Designing a minibinder for an Armatimonas sensory transduction regulator

The target is a sensory transduction regulator from Armatimonas, or possibly one domain of it.

Target sequence: MLTPFLPALAALALCVAPPQADDATKARLKSALDATSLRYELSQSGLSFALLFDHPNNRQQKIFVTIAPGKPGGLVTHTIYTTVWVNKDTPPDEATIRKVFTQSKKLGEFYLFKDTKGVWALRFGVHFDATGLKETSEKGDTLSTTLKDLIYFVNAVGEETDKLLNGEKDIRG

Starting minibinder, 77 residues: MRHFTFNLPRAEDRSDLLAFLRRRGFTDVRLVRLEGAPDDDGRPTFRLIPLDDDPDLYADAFQAVVDWYIARDRRRR

Structure prediction before any mutation:
């Protein structure tokens, strides 16, 4: 039922008070995402923006951009990530872990998550420092152009890694 | 230099995990908290940084983290 998926998030909101995204950081990130012309939504938790990419054979890849919490000293670091493997009850086995270590990526890292419901996940993500990026686009790297490039990069690596870890068969999102 | 990232249930679990890793022979590793990389569950995120760039050591350390996690969950049930 649709209630079981939503009550877990609602129960977290009622039983556990997750951190709130910093409003100024959220607004800056939202403005940068708007400038990319990519479609996105705020995640259910409110802690990230979510983008959905279609791939051949009815495959889909969801990309999250975290809204960094405010930090002392003004450093703003966002994470752009996607899930490449998931299992409800079983951690990744040694063969699966070693497959991620054989990959050589220019940027980013694979990381392990276990959520409060006991679900295991492997994710791929890039951390990027937005603190010094300018808003102007005409002279080189800007927050918006960097964000768009990294979203595309994470999407591409995510699709490739998902196929490697979960087989080459089509997987409906 | 290779490293890998994972969440912990609580920030306080860092010291217990580090002690566990050291008992398994991973004496030259650091656990660094990543303050700017939250997950949707709000769990703290850490990076394991081994001093040795041996791929087998990385895989073994990763497995030890998984083993610790399983044992911790068993103790708290």
């Amino acid at each position: 039922m649709l209630t079981p998926f939503l009550p877990a998030l609602a129960a977290l909101a009622l039983c556990v008070a997750p951190p709130q995204a910093d409003d100024a950081t959220k607004a800056r990130l939202k403005s940068a995402l708007d400038a990319t012309s990519l479609r996105y939504e705020l995640s259910q938790s409110g802690l990230s923006f979510a983008l959905l990419f279609d791939h051949p054979n009815n495959r889909q890849q969801k990309i999250f951009v975290t809204i960094a919490p405010g930090k002392p000293g003004g450093l703003v670091t966002h994470t752009i990530y996607t899930t490449v493997w998931v299992n409800k009850d079983t951690p990744p086995d040694e063969a699966t872990i070693r497959k991620v270590f054989t990959q050589s990526k220019k940027l980013g890292e694979f990381y392990l998550f276990k959520d409060t419901k006991g679900v295991w996940a492997l994710r791929f993500g890039v951390h990027f420092d937005a603190t010094g990026l300018k808003e102007t686009s005409e002279k080189g790297d800007t927050l918006s152009t960097t964000l768009k490039d990294l979203i595309y990069f994470v999407n591409a690596v995510g699709e490739e890694t998902d196929k490697l870890l979960n087989g080459e068969k089509d997987i409906r999102g | 230099m290779r490293h890998f990232t994972f969440n912990l249930p609580r920030a306080e679990d860092r010291s217990d995990l580090l002690a566990f890793l050291r008992r398994r022979g991973f004496t030259d590793v650091r656990l660094v908290r990543l303050e700017g990389a939250p997950d949707d569950d709000g769990r703290p995120t850490f990076r394991l940084i081994p001093l040795d760039d041996d791929p087998d050591l990385y895989a073994d350390a990763f497995q030890a983290v998984v083993d610790w996690y399983i044992a911790r969950d068993r103790r708290r049930r």

The site includes a target strand running from Glu109 to Asp115, a helix bearing Glu94, Ile97, Arg98 and Phe101, and neighbouring strands and loops. All structures and changes in binding below are computed, not measured. Each trial modifies the current lead, initially the starting design, and substitutions always refer to the binder.

Trial 1. Problem: Do p.Phe6Met, p.Asp40Phe and p.Thr45Tyr make this a weaker binder? Solution: Not weaker; it is predicted to be stronger, and becomes the current lead. In binder strand 3, Tyr45 rests against target Tyr111, where threonine had no lasting contact. The added aromatic packing may help, though it is not tested alone. Binder Met6, in strand 1, still meets target Leu112, and loop position 40 still only grazes the target.

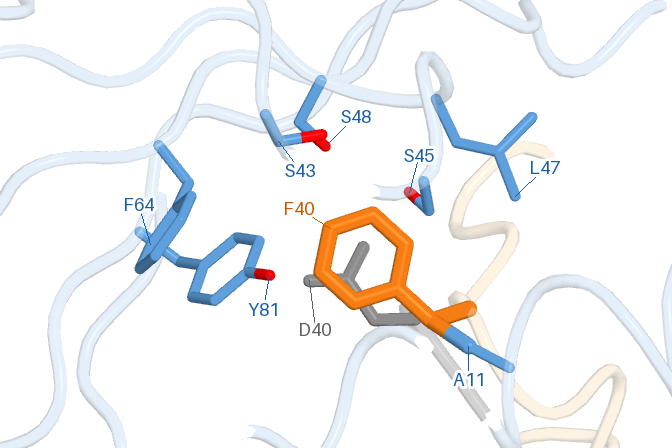
The p.Asp40Phe substitution, with the old side chain gray, the new one orange, and target residues including Leu47 and Tyr81 blue. Only one of the repeated predictions is pictured each time, with dashes for its possible hydrogen bonds; a bond that most other predictions lack is treated as absent in the text.

Trial 2. Problem: Does the p.Met6Phe variant bind less or more avidly than the current lead? Solution: More avidly, by prediction, so the reversion is kept. Both side chains touch target Leu112, but the rigid ring probably covers that hydrophobic patch better. Binder Phe40 also gains contact with target Thr66.

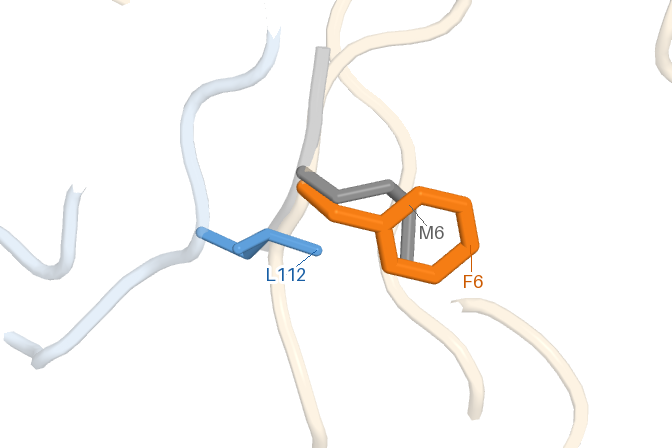
The p.Met6Phe substitution beside target Leu112.

Trial 3. Problem: Do p.Leu34Ala, p.Pro55Gly and p.Ala59Ser make the binder stickier? Solution: No, it is modelled as far less sticky, and the lead stands. In binder helix 2, Ser59 trades alanine's packing against target Arg98 for hydrogen bonds to target Glu94 and Arg98, while binder Asp56 loses its salt bridge to that arginine. The new bonds may not repay that loss, and Gly55 may loosen the binder helix. Loop position 34 has no lasting contact either way.

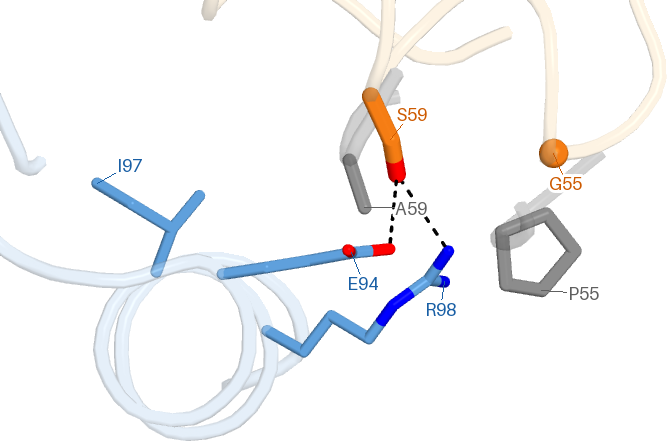
The p.Ala59Ser and p.Pro55Gly substitutions near target Glu94, Ile97 and Arg98.

Trial 4. Problem: Might p.Glu35Pro, p.Tyr45His and p.Phe62Asp weaken binding? Solution: Yes, predicted binding is far weaker, and the variant is dropped. No reliable bound structure emerges, so only the old contacts offer clues. Binder Phe62, in helix 2, sits among target Ile97, Phe101, Leu112 and Leu122. Burying a charge in that hydrophobic pocket is probably costly, although the other substitutions may contribute.

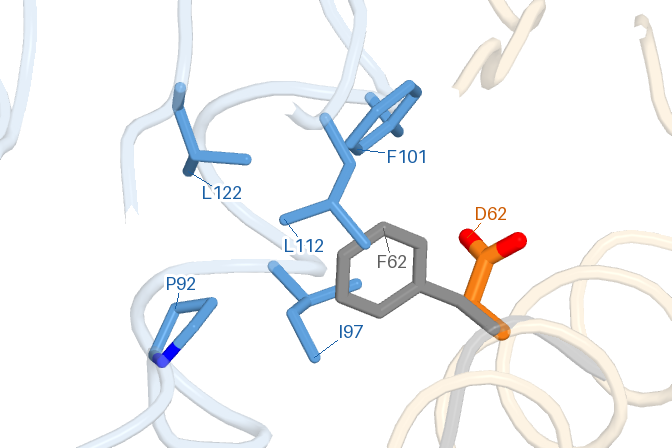
The p.Phe62Asp substitution, laid onto the earlier pose, with target Ile97, Phe101, Leu112 and Leu122.

Trial 5. Problem: With p.His3Ser, p.Tyr58Ala and p.Phe62Met, is binding less or more avid? Solution: More avid, as computed, and all three are carried forward. Binder Ser3, in a loop, hydrogen-bonds to target Glu109, which histidine only brushed. Binder Met62 keeps the pocket contacts, and Ala58 meets target Phe101, as tyrosine did not. Smaller side chains may allow closer seating: binder Pro55 also reaches target Phe101, and binder Thr5 gains a backbone hydrogen bond with target Phe110.

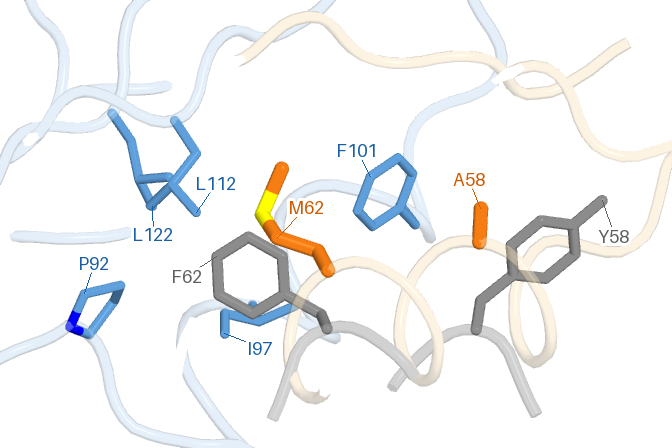
The p.Phe62Met and p.Tyr58Ala substitutions with target Ile97, Phe101, Leu112 and Leu122.

Trial 6. Problem: Is the binder stickier with p.Arg2Lys, p.Phe40Tyr and p.Gln63Phe? Solution: No, about equally sticky in the prediction, so the lead stays. Binder Tyr40 gains target Leu47 and Thr66, and Phe63, in helix 2, adds target Asp93 and Glu94 to glutamine's contact with Ile97. Binder Lys2 has no steady partner, and Tyr45 loses target Tyr111, perhaps cancelling the gains.

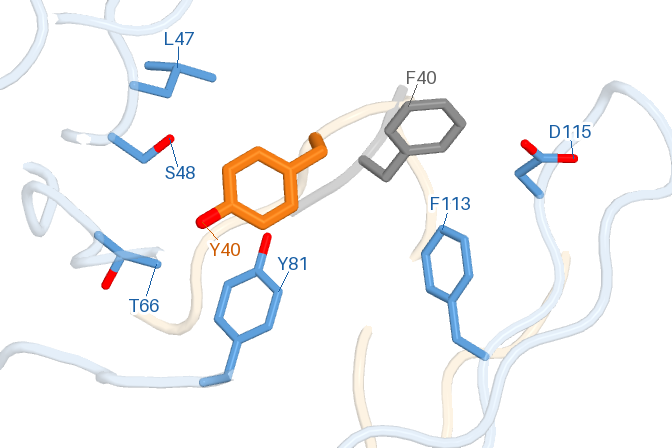
The p.Phe40Tyr substitution with target Leu47, Thr66 and Phe113.

Trial 7. Problem: Do p.Asp41Arg, p.Arg43Lys and p.Ala58Asp give a weaker binder? Solution: Yes, a far weaker one by prediction, and none is kept. The variant cannot be placed reliably. In the lead, binder loop residue Arg43 hydrogen-bonds to the backbone of target Lys114, which lysine may fail to reproduce. Binder Asp58 would also put a charge against hydrophobic target Phe101.

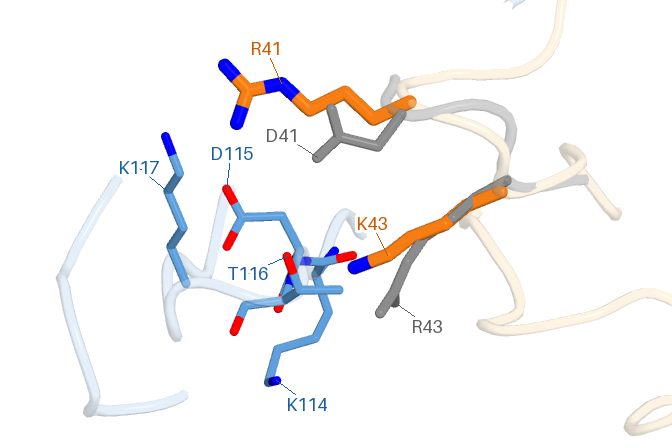
The p.Asp41Arg and p.Arg43Lys substitutions, laid onto the earlier pose, near target Lys114 and Asp115.

Trial 8. Problem: Does a variant with p.Phe6Tyr, p.Asn7Glu and p.Arg47His bind less or more avidly? Solution: Far less avidly, as modelled, and the lead is unchanged. Binder Glu7, in strand 1, loses asparagine's hydrogen bonds to the target backbone at Leu112 and Lys114. Binder Tyr6 only grazes target Leu112, and His47, in strand 3, gives up the salt bridge to target Glu109. Together these losses probably loosen the hold on the target strand.

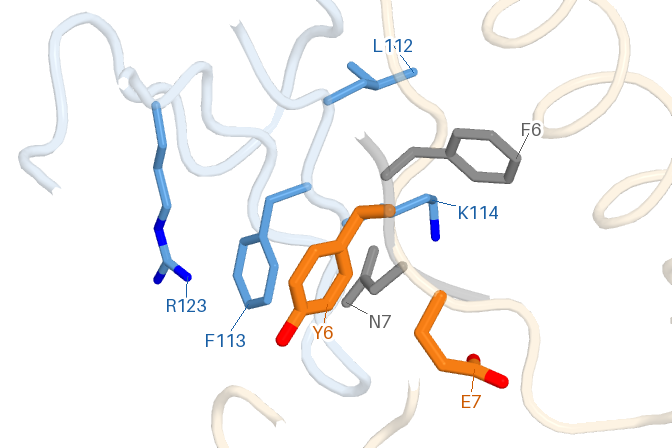
The p.Asn7Glu and p.Phe6Tyr substitutions with target Leu112, Phe113 and Lys114.

Trial 9. Problem: Do p.Ser3Ala, p.Arg47Glu and p.Pro55Lys make the binder stickier? Solution: No, it is computed to be much less sticky, and is set aside. Binder Ala3 loses the hydrogen bond to target Glu109, and binder Glu47 confronts that residue with a like charge, probably repelling it. The binder shifts, and its positions 55 and 58 leave target Phe101.

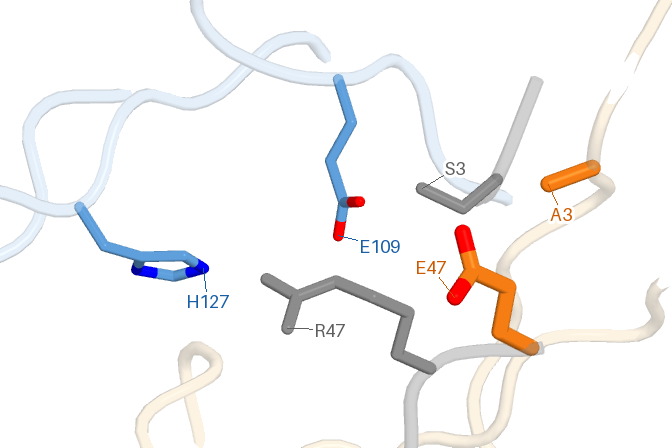
The p.Arg47Glu and p.Ser3Ala substitutions with target Glu109 and His127.

Trial 10. Problem: Would p.Asn7Trp, p.Ala58Leu and p.Asp73Glu weaken binding? Solution: Yes, weaker binding is predicted, and the lead remains. Binder Trp7 keeps the hydrogen bond to target Lys114 but loses backbone pairing with target Leu112, perhaps because of its bulk. In binder helix 2, Leu58 still meets target Phe101 and Glu73 retains the salt bridge to target Lys114, though either could fit less well.

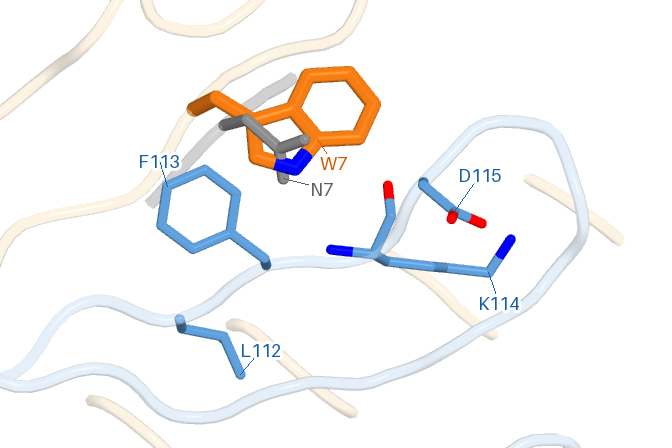
The p.Asn7Trp substitution beside target Leu112, Phe113 and Lys114.

Trial 11. Problem: With p.Phe6Tyr, p.Ala37Met and p.Phe40Tyr, does the design bind less or more avidly? Solution: Less avidly, by prediction, so it is not kept. Binder loop residue Met37 gains target Tyr111 and His127, Tyr40 loses a faint contact, and Tyr6 stays on target Leu112. Binder Ala59 slips off target Phe101. The contacts give no clear cause, although a hydroxyl at position 6 may suit its hydrophobic partner poorly.

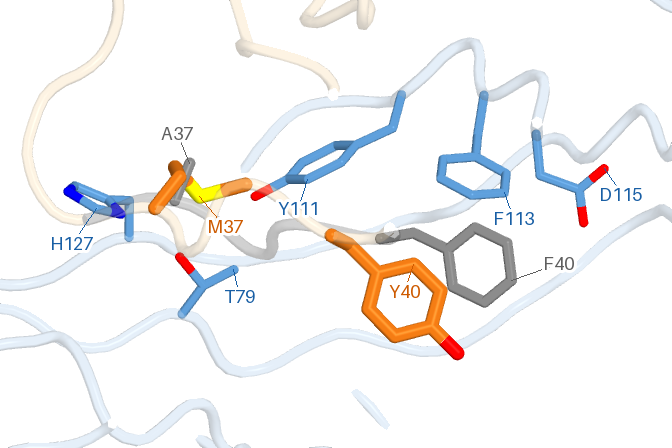
The p.Phe40Tyr and p.Ala37Met substitutions with target Tyr111, Phe113 and His127.

Trial 12. Problem: Is the binder stickier after p.Phe4Tyr, p.Phe6Trp and p.Tyr69Leu? Solution: No, it is expected to be far less sticky, and the lead holds. There is no dependable model of this complex. In the lead, binder Phe4 and Phe6 in strand 1 meet target Phe101 and Leu112 respectively, while Tyr69 in helix 2 meets target Lys114 and Trp120. Enlarging both strand residues may overcrowd the interface.

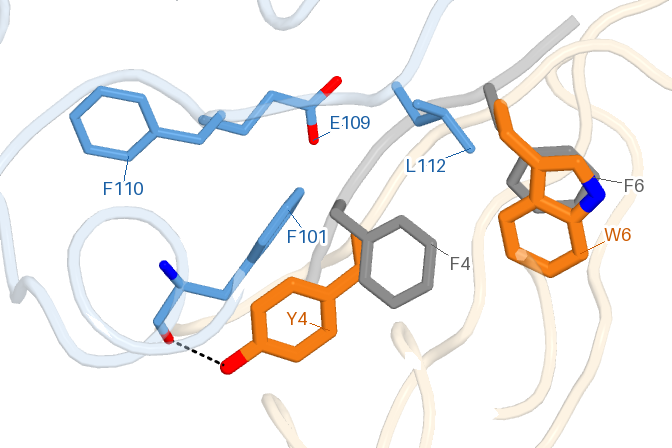
The p.Phe4Tyr and p.Phe6Trp substitutions, laid onto the earlier pose, with target Phe101 and Leu112.

Trial 13. Problem: Do p.Tyr45Ala, p.Gln63Arg and p.Val66Ile make a weaker binder? Solution: Not weaker, just about equivalent as computed, so the lead stays. Binder Ala45 largely lets go of target Tyr111, while Arg63 still touches target Ile97. In possible compensation, binder Ile66 in helix 2 adds target Pro92 to valine's contacts, and binder Glu35 forms a salt bridge with target Lys71.

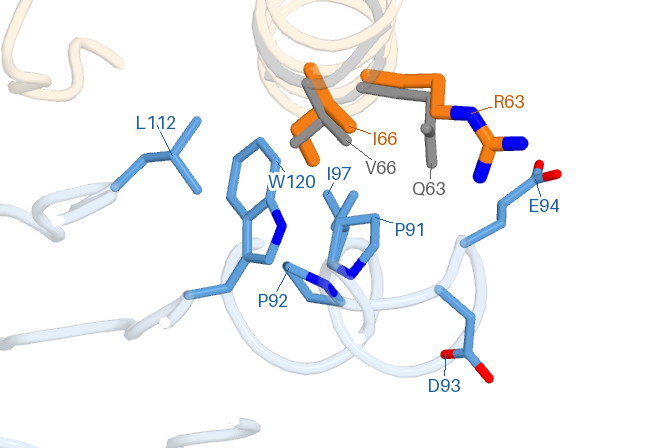
The p.Val66Ile and p.Gln63Arg substitutions with target Pro91, Pro92, Ile97 and Trp120.

Trial 14. Problem: Does the variant with p.Asp39Glu, p.Tyr45Thr and p.Tyr69Met bind less or more avidly? Solution: More avidly, in the prediction, and it becomes the current lead. Where aspartate touched target Pro19, the longer Glu39 in the binder loop lies against target Thr79 and Tyr81, hydrogen-bonding to Thr79 and, through its backbone, to target Arg123. Flexible binder Met69 adds target Leu112 to tyrosine's contacts. These gains seem to outweigh the contacts lost by binder Thr45, Asn7 and Arg43.

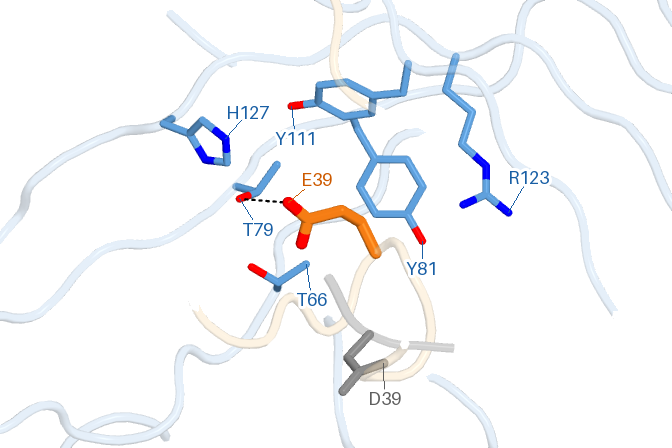
The p.Asp39Glu substitution, with the old binder laid onto the new pose, near target Thr79, Tyr81 and Arg123.

Trial 15. Problem: Do p.Asn7Leu, p.Pro55Ala and p.Ala59Gly make the binder stickier? Solution: No, far less sticky by prediction, and none is retained. No trustworthy bound arrangement is found. Leucine lacks the amide with which binder Asn7 can bond to the backbone of target Lys114. Binder Gly59 removes a methyl group facing target Arg98 and Phe101 and may destabilize helix 2.

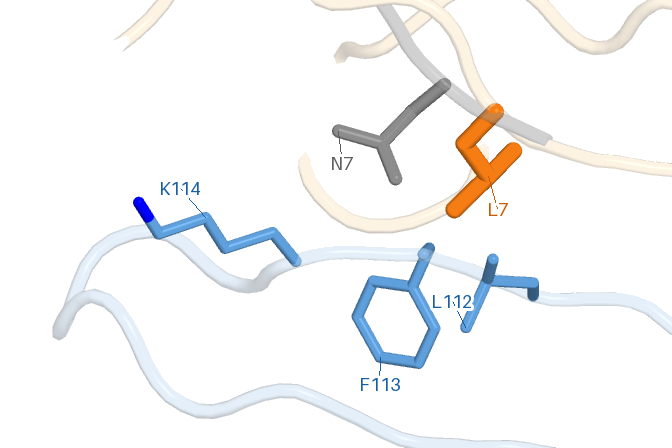
The p.Asn7Leu substitution with target Leu112, Phe113 and Lys114.

Trial 16. Problem: Might p.Thr5Ser, p.Glu35Pro and p.Pro55Ala weaken binding? Solution: No, modelled binding is about equivalent, and the lead is unchanged. Binder Ser5, in strand 1, keeps a hydroxyl for target Glu109 and backbone pairing with target Phe110 and Leu112. Binder Ala55 still meets target Phe101. Binder Pro35 forfeits the loop's salt bridge to target Lys71, which therefore seems dispensable.

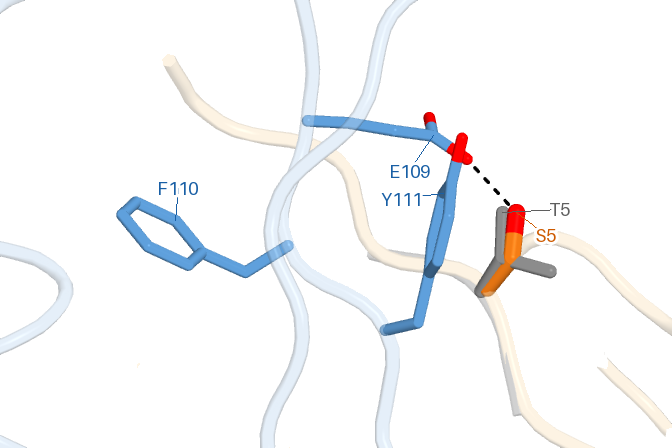
The p.Thr5Ser substitution with target Glu109, Phe110 and Tyr111.

Trial 17. Problem: With p.Arg47His, p.Val66Ile and p.Ile70Leu, is binding less or more avid? Solution: Less avid, as computed, so the lead stands. Binder His47 replaces the salt bridge to target Glu109 with a hydrogen bond, and Leu70, in helix 2, keeps target Trp120 but loses Pro91. These are likelier causes than binder Ile66, which again adds target Pro92 and was part of a neutral set in trial 13.

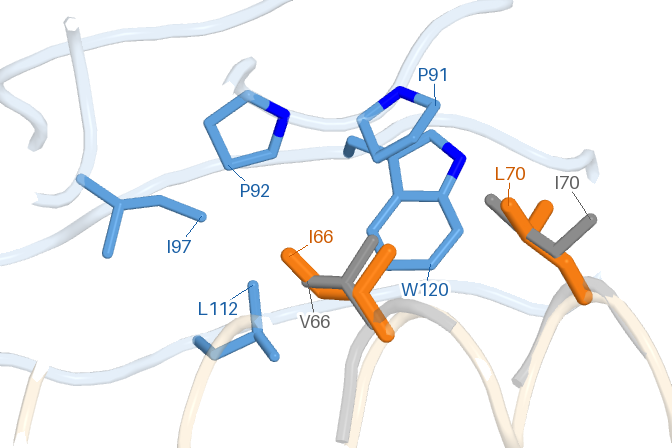
The p.Val66Ile and p.Ile70Leu substitutions with target Pro91, Pro92 and Trp120.

Trial 18. Problem: Does p.Ala59Val make the binder stickier? Solution: No, it is predicted to be far less sticky, and alanine stays. Binder Val59 keeps target Arg98 but loses Phe101, while binder Thr5 loses backbone hydrogen bonds to target Glu109 and Phe110. The branched side chain probably wedges the helices apart and disturbs the strand pairing.

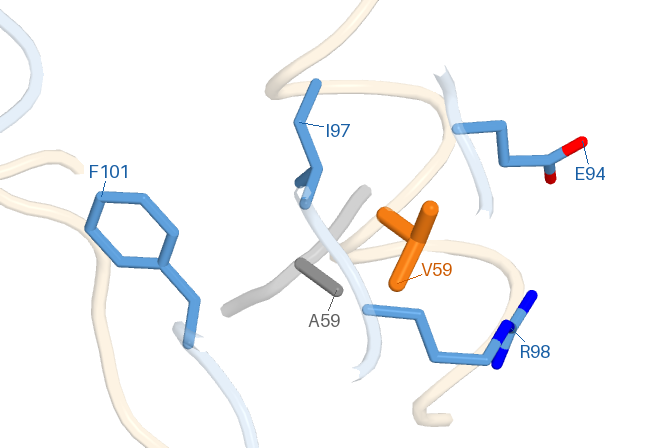
The p.Ala59Val substitution with target Glu94, Ile97, Arg98 and Phe101.

The best design overall comes from trial 14. Its interface is confidently modelled, and its predicted binding is far better than that of the start.

Final sequence: MRSFTFNLPRAEDRSDLLAFLRRRGFTDVRLVRLEGAPEFDGRPTFRLIPLDDDPDLAADAMQAVVDWMIARDRRRR

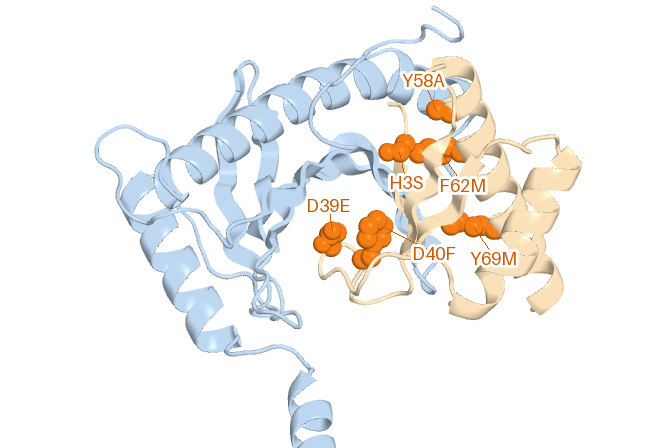
The final complex, with the target pale blue, the binder pale orange, and side chains that differ from the start as orange spheres.

Along the target strand, the predictions favor backbone pairing through binder Thr5 or Ser5, flanked by Phe4 and Phe6, with Asn7 bonding to target Lys114. Target Glu109 is well served by binder hydroxyls at positions 3 and 5 and by Arg47. In the binder loop, Glu39 can reach target Thr79 and Tyr81.

On binder helix 2, the predictions favor alanine at positions 58 and 59 against target Phe101, and hydrophobic Met62, Val66, Met69 and Ile70 over the surface formed by target Ile97, Leu112 and Trp120. Acidic binder residues at 56, 60 and 73 pair with target Arg98 and Lys114. Binder positions 35, 45 and 63 appear more tolerant.

Single substitutions argue directly against valine at binder position 59 and methionine at 6. Less certainly, because they come from combined changes, the predictions also disfavor aspartate at 58 or 62, tyrosine or tryptophan at 6, and replacing binder Asn7 or Arg47.